The target is a lipase domain-containing protein from Rhabditida.

Target sequence: MIIAVRQYTGTRVDVIAYGMGSPLARKAILGGDCVDTREILGPPLTELIDTYLSVAGANYGMISCFIPIPVGACNRRTGLHCRSTFLQDINGQTRYEGTFVFSIFSDSDEKIGYRGCGTLLSPIRGETGFVKKEFLSHDLTIHKTYEMQRNFIQKQRPF

Starting binder sequence: RIIFINLDDPDTPLEEVLAELRRAMAPDGRPFREVIGDFLLLVTRDEDGNVYVNIRPRRRRRH

Computed backbone of the complex, before any changes:
Amino acid sequence: MIIAVRQYTGTRVDVIAYGMGSPLARKAILGGDCVDTREILGPPLTELIDTYLSVAGANYGMISCFIPIPVGACNRRTGLHCRSTFLQDINGQTRYEGTFVFSIFSDSDEKIGYRGCGTLLSPIRGETGFVKKEFLSHDLTIHKTYEMQRNFIQKQRPF
Amino acid sequence: RIIFINLDDPDTPLEEVLAELRRAMAPDGRPFREVIGDFLLLVTRDEDGNVYVNIRPRRRRRH
């Protein structure tokens, strides 16, 4: 008899991360070591994630962080300056965020921005797919796309 | 089933919340709250088992 007494029935989960929550969630999934503290987070959580969805995410930086003296949330180590050590760490690999990786973003997001440091700030490199909205503010990108968010999670497509 | 992650304040100390976020992402994770400096990490569940992670200041930061 094959003994299944210690069989783990792990339930995979889906993730929807909004705004600055996306780079944070991506680091949580990536695991490894923190770039500023020496805290060891542990192994990647990739196998637990079915669908990862970033909505209006600051995955490659925030436009407000393109300032001469990037401090606070924009600092060059753990902040969201496009060249921060934190962002270089999470963006040094691709396709670890889950089995399916998607983003929804707007070309008019005033909080995150659209382009910076020679790249689009929101779409995730290596992702399965994306939807670019036009003319939506940061908050409207989130609040006007709930059905699309559900479709990405449930169907792995926007509609 | 779905983990929703929302972060409102750009001054959030990103690396200081990572261990608690990974705790929230665990398959059998339970609701909790954690104070991290001037920030509150709040993990809640709805009736369908969806997890909501909100990270926000404990108080007003600007005057």
């Amino acid at each position: 008899m094959i003994i299944a007494v210690r069989q783990y029935t792990g339930t995979r989960v889906d993730v929807i991360a909004y705004g600055m929550g996306s780079p944070l969630a991506r680091k949580a999934i990536l695991g490894g070591d923190c770039v500023d503290t020496r805290e060891i987070l542990g192994p990647p959580l990739t196998e637990l994630i079915d669908t990862y969805l970033s909505v209006a995410g600051a995955n490659y930086g925030m436009i407000s962080c393109f300032i001469p003296i990037p401090v606070g949330a924009c600092n060059r180590r753990t902040g969201l300056h496009c060249r921060s050590t934190f962002l270089q760490d999470i963006n040094g690999q691709t396709r670890y965020e889950g089995t399916f990786v998607f983003s929804i973003f707007s070309d008019s997001d005033e909080k995150i921005g659209y382009r910076g440091c020679g790249t689009l700030l929101s779409p995730i490199r290596g992702e399965t797919g994306f939807v670019k909205k036009e003319f939506l503010s940061h908050d409207l990108t989130i609040h006007k796309t709930y059905e699309m968010q559900r479709n990405f999670i449930q169907k792995q497509r926007p509609f | 089933r779905i983990i929703f992650i929302n972060l409102d304040d750009p001054d959030t100390p990103l690396e200081e919340v990572l261990a608690e976020l990974r705790r929230a992402m665990a398959p059998d994770g339970r609701p909790f709250r954690e104070v991290i400096g001037d920030f509150l990490l709040l993990v809640t569940r709805d009736e369908d088992g969806n997890v909501y992670v909100n990270i926000r200041p404990r108080r007003r930061r600007r005057h």

All structures and binding outcomes described here are computed predictions, not measurements.

Problem: The binder's loop residue P10 rests against target M20. What does P10E do?

Solution: The mutant ranks about the same as the starting design and is not kept. E10 still touches target M20 and adds a backbone hydrogen bond with A73, to no evident benefit.

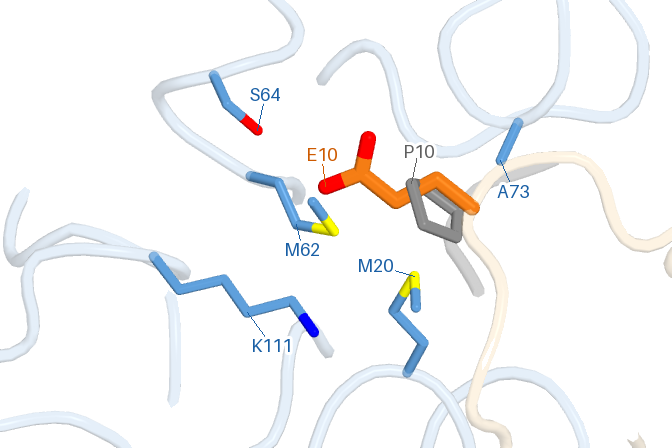
P10E near target M20 and A73, with the old side chain gray, the new one orange and target residues blue. Dashes in these pictures mark polar contacts in a single prediction; only those that persist from model to model count as bonds in the text.

Problem: In the binder's helix, R22 hydrogen-bonds to the backbone of target A28, L41 and P43 and lies against A28, L41, G42 and L45. How does R22W fare?

Solution: It ranks far worse and is dropped. The model cannot place this mutant reliably. Tryptophan probably cannot replace arginine's flexible reach and its ability to donate several hydrogen bonds.

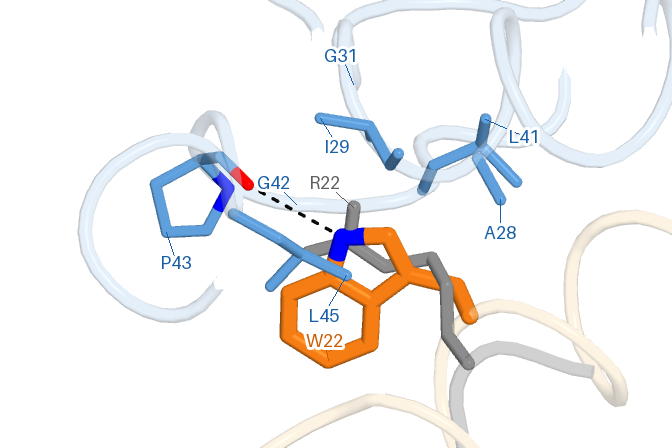
R22W with target A28, L41, P43 and L45.

Problem: Binder M25, also helical, contacts target I29 and L45. What follows from M25L?

Solution: The change is predicted to impair binding and is discarded. L25 keeps target L45 but loses I29, although binder I5 picks up target V15. The shorter, branched leucine seems to lack the necessary reach.

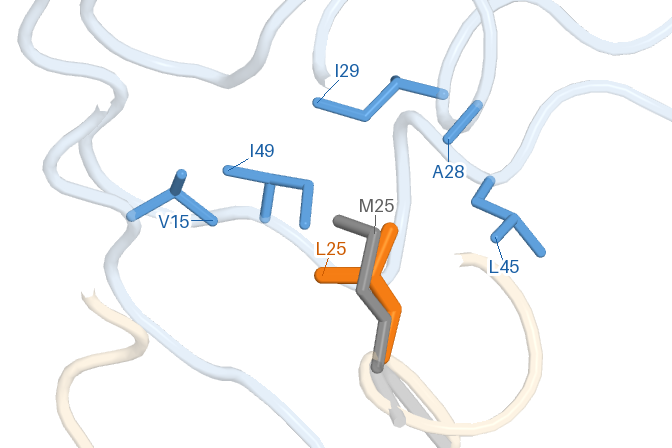
M25L beside target V15, I29 and L45.

Problem: The binder's loop residue D11 only grazes target G72 and A73. How does D11H compare?

Solution: The ranking hardly moves, so D11 stays. Histidine brushes the same residues just as lightly, which suggests that neither side chain contributes much there.

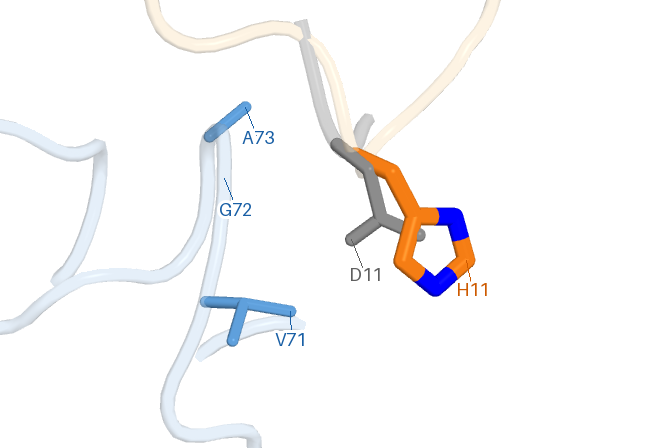
D11H near target G72 and A73.

Problem: L21 in the binder's helix sits against target L24 and A28. What happens with L21S?

Solution: The modelled interaction gets weaker, and L21 is retained. Serine touches only target L24, while binder R22 loses its packing against target A28 and binder M25 loses target L45. A small polar residue likely leaves this hydrophobic patch underfilled.

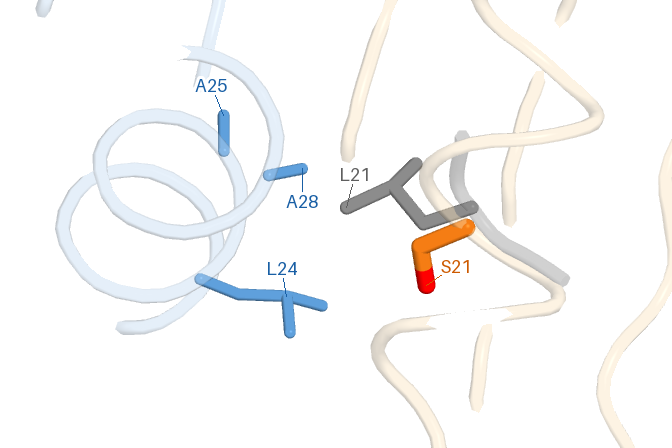
L21S with target L24, A25 and A28.

Problem: The binder's helical L18 nestles among target L24, K27, A28 and L41. What is expected of L18R?

Solution: It underperforms badly in silico and is rejected. No dependable bound structure emerges, but a long, positive side chain plausibly fits poorly in a largely nonpolar site bordered by a lysine.

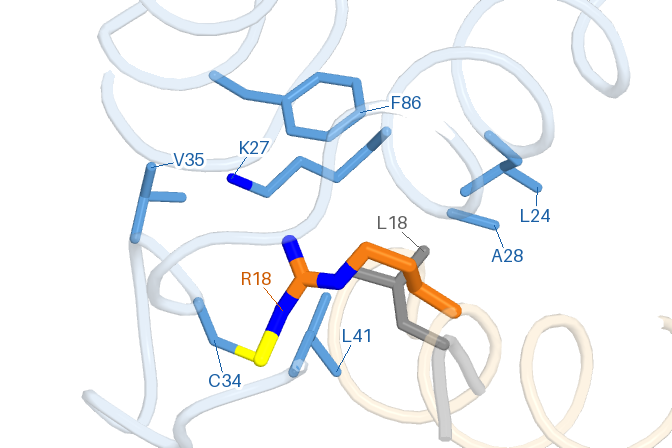
L18R among target L24, K27, A28 and L41.

Problem: P27, in a binder loop, leans on target L48. Where does P27T rank?

Solution: It ranks worse and is set aside. Threonine makes no lasting target contact, and binder I2 loses target D14. Proline's rigid ring may help seat the loop in this design.

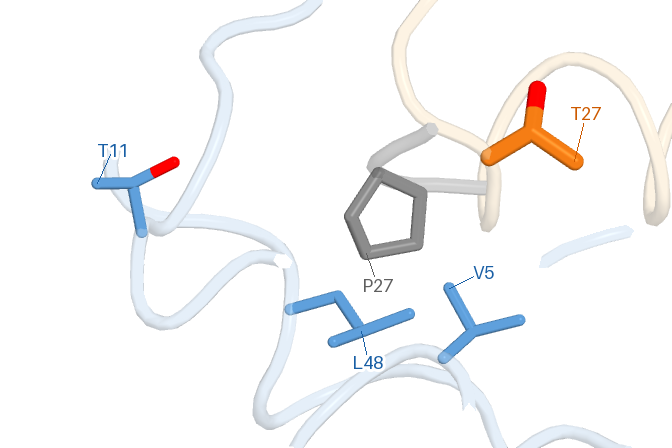
P27T near target T11 and L48.

Problem: On the binder's strand, F4 contacts target I16 and Y18, and binder L7 contacts target M20. What does F4H+L7N do?

Solution: The pair is predicted to improve binding, making this the best design so far. H4 trades packing for a hydrogen bond to target Y18. N7 still touches target M20 and forms backbone hydrogen bonds with M20 and G21. Binder D8 gains a hydrogen bond to target H138 while nearing the like-charged D139, and binder R22 loses target G42. Extra hydrogen bonding may anchor the strand, but neither change can be credited alone.

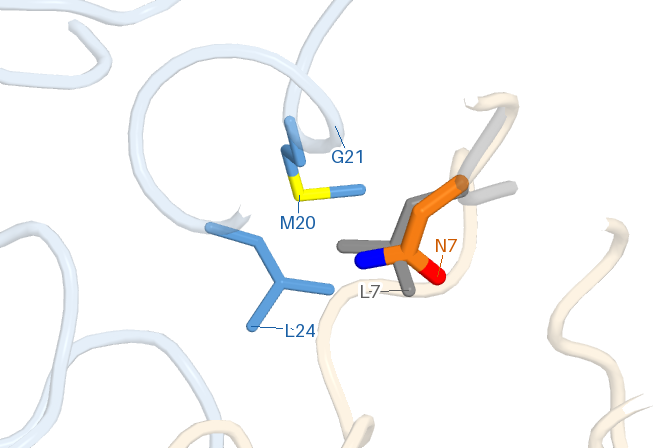
L7N with target M20, G21 and L24.

Problem: In the best design so far, binder P27 has no persistent target contact. What comes of P27Q?

Solution: Predicted binding is essentially unchanged, and P27 stays. Glutamine finds no steady partner either. Binder H4 and R22 gain packing against target Y18 and G42, respectively, while binder M25 loses target L45. With proline already disengaged, there is perhaps less to lose than with P27T.

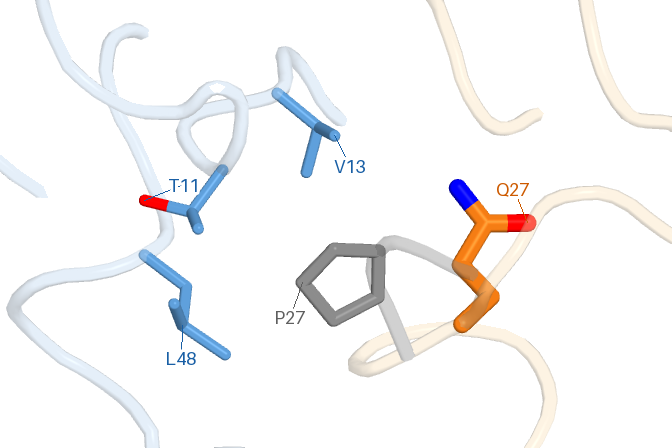
P27Q near target T11, V13 and L48.

Problem: The binder's loop residue D11 skims target A73, and its helical A19 skims target E39 and L41. How does D11N+A19K perform?

Solution: It ranks level with the best design so far, and neither change is kept. N11 grazes target G72 and A73, while K19 lies against target E39 and forms a salt bridge with it. Binder R22 regains target G42, but binder D8 loses a backbone hydrogen bond to target K111. Gains and losses may cancel.

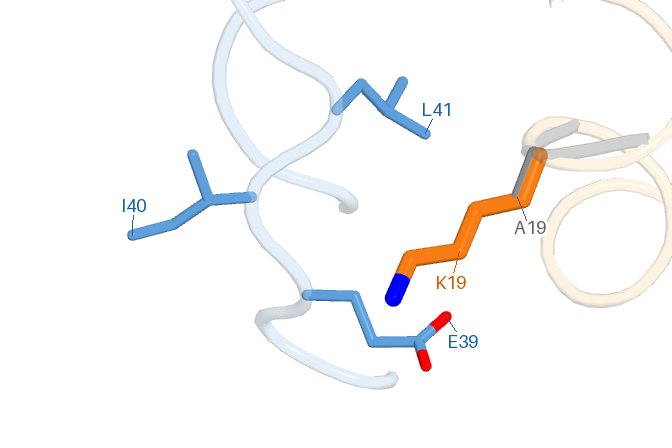
A19K beside target E39, I40 and L41.

Problem: The binder's helical E15 contacts target C34, V35, T78, F86 and the like-charged D36, and hydrogen-bonds to the backbone of V35, D36 and T37. What does E15K bring?

Solution: It is predicted to diminish binding sharply and is dropped. The binder shifts, with K15 touching target C34, T37 and E39 and forming a salt bridge to E39. Glutamate's hydrogen bonds vanish, as do bonds from binder N7 to target G21 and binder D8 to target K111. Accepting backbone hydrogen bonds apparently matters more here than avoiding a like charge.

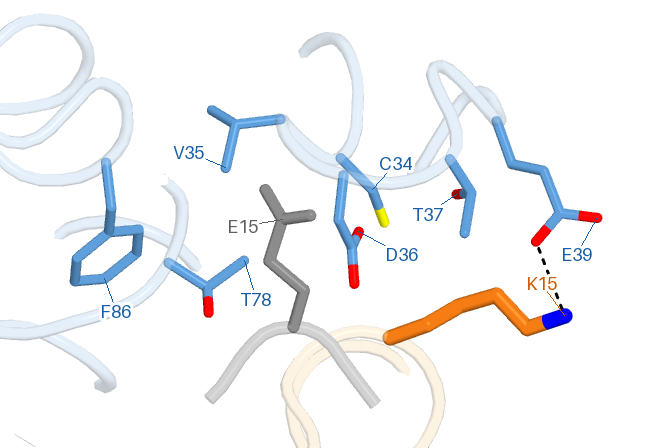
E15K with target C34, V35, D36, T37 and E39.

Problem: Binder L14, in the loop just before the helix, touches target L24 and F86. What is the effect of L14M?

Solution: The modelled interaction gets stronger, and the change is carried forward. M14 keeps both contacts and adds target T78. Binder R22 gains target G42, and binder M25 gains target A25 and A28. Methionine's length and flexibility may let the helix settle more snugly.

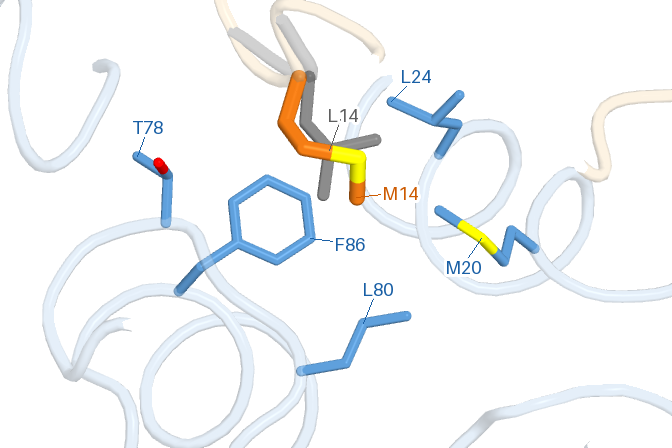
L14M among target L24, T78 and F86.

Problem: V17 in the binder's helix rests on target L24. How does V17L rank?

Solution: It ranks worse, so valine stays. Though larger, leucine scarcely reaches target L24, and binder P10 loses target A73. Valine's compact shape probably suits the space better.

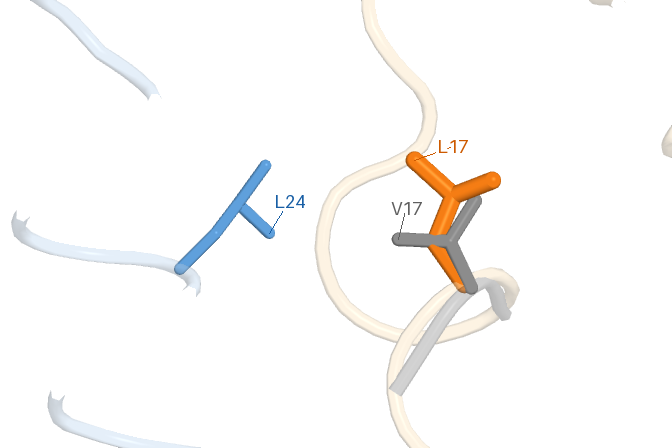
V17L beside target L24.

Problem: N6 on the binder's strand makes only glancing contact with target Y18. What does N6D do?

Solution: The mutant underperforms in silico and is not adopted. D6 sits closer against target Y18 and binder H4 gains target I16, while binder R1 loses target V13. These contacts do not readily explain the result.

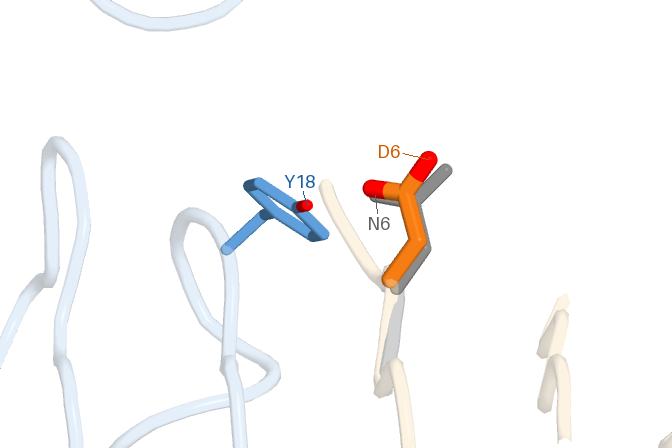
N6D beside target Y18.

Problem: Binder A19 still only brushes target E39 and L41. What happens with A19K alone?

Solution: It is predicted to boost binding and joins the best design so far. K19 forms a salt bridge with target E39, which likely outweighs binder M25 losing target A28 and L45. The neutral result of D11N+A19K could reflect either D11N or the absence of L14M.

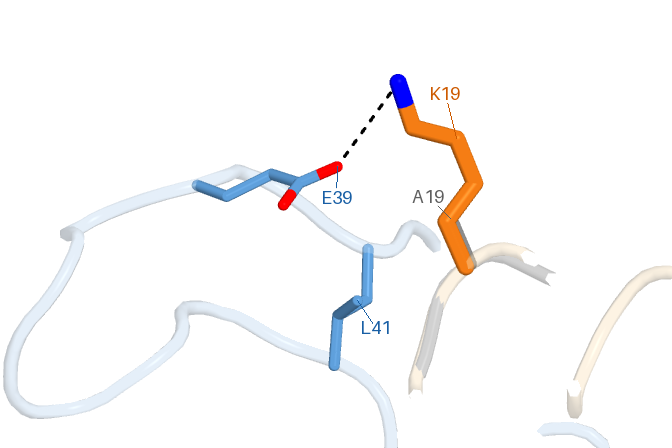
A19K with target E39 and L41.

Problem: Binder P10 now contacts both target M20 and A73. How does P10E fare in this setting?

Solution: Again the ranking is about the same, and proline remains. E10 keeps both contacts and adds target M62, suggesting that this loop position accepts either residue.

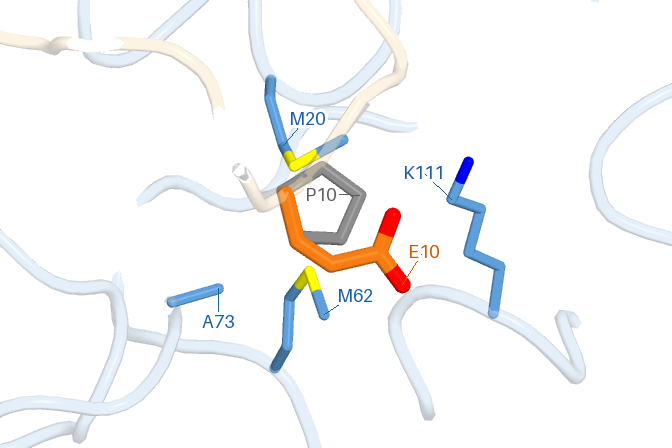
P10E near target M20, M62 and A73.

Problem: Binder D11 lightly touches target A73, and binder V17 lies against target L24. What results from D11G+V17L?

Solution: The modelled interaction gets much weaker, and both changes are discarded. G11 only grazes target G72, and L17 only grazes target L24. Binder P10 loses target A73 and binder L18 loses target L24, though binder M25 regains target A28 and L45. V17L already ranks worse alone. Glycine may add to the harm by loosening the loop, but D11G is not tested separately.

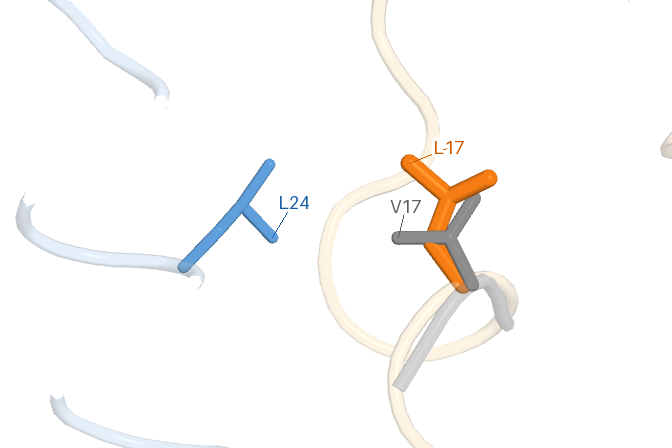
V17L next to target L24.

Problem: Binder E15 retains its packing and its hydrogen bonds to the backbone of target V35, D36 and T37. How does E15L compare?

Solution: It ranks far worse, so E15 stays. Leucine contacts target V35, D36, T78 and F86 but makes none of those hydrogen bonds, and binder P10 loses target A73. Together with E15K, this points to the carboxylate's hydrogen bonds as the feature that matters.

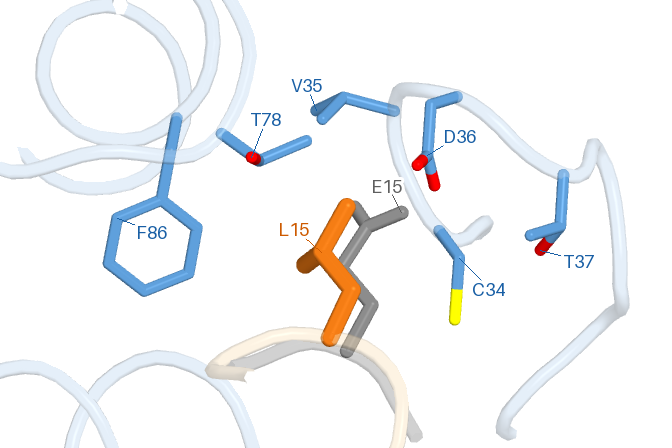
E15L with target V35, D36, T37, T78 and F86.

The best design overall carries F4H+L7N+L14M+A19K. It ranks far better than the starting design, and its interface is predicted with confidence.

Final binder sequence: RIIHINNDDPDTPMEEVLKELRRAMAPDGRPFREVIGDFLLLVTRDEDGNVYVNIRPRRRRRH

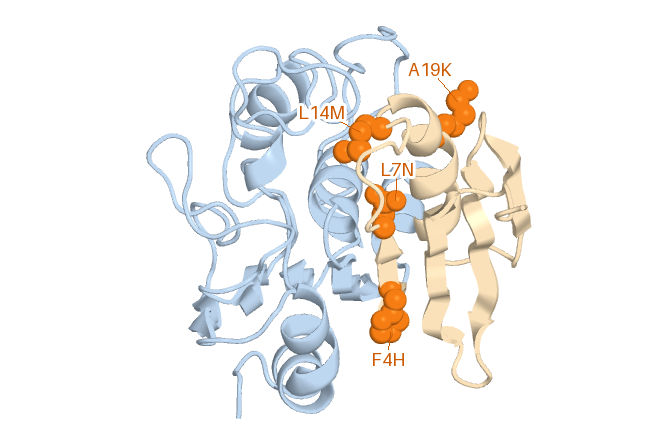
The final complex, with the target pale blue, the binder pale orange and side chains that differ from the start as orange spheres.

The predictions favor a binder that grips this target with a strand and a helix. The strand pairs its backbone with target D14, I16, Y18, M20 and G21, and does better with the polar binder residues H4 and N7, tested only together. In and beside the helix, binder M14, V17, L18, L21 and M25 cover target L24, A28, I29, L41 and F86. These positions favor hydrophobic side chains of particular shapes: flexible methionine at 14 and 25, compact valine at 17, and leucine at 18 and 21.

Around that core, the predictions favor binder E15 to accept hydrogen bonds from the target backbone, binder R22 to donate them, and binder K19 to pair with target E39. The single changes most worth avoiding are those tried at binder E15 and R22, and arginine in place of L18. Serine at binder position 21, leucine at 17 or 25, aspartate at 6 and, in the starting design, threonine at 27 are also disfavored, and D11G+V17L strongly so. Binder loop positions 10 and 11 tolerate some polar replacements but show no predicted gain from them.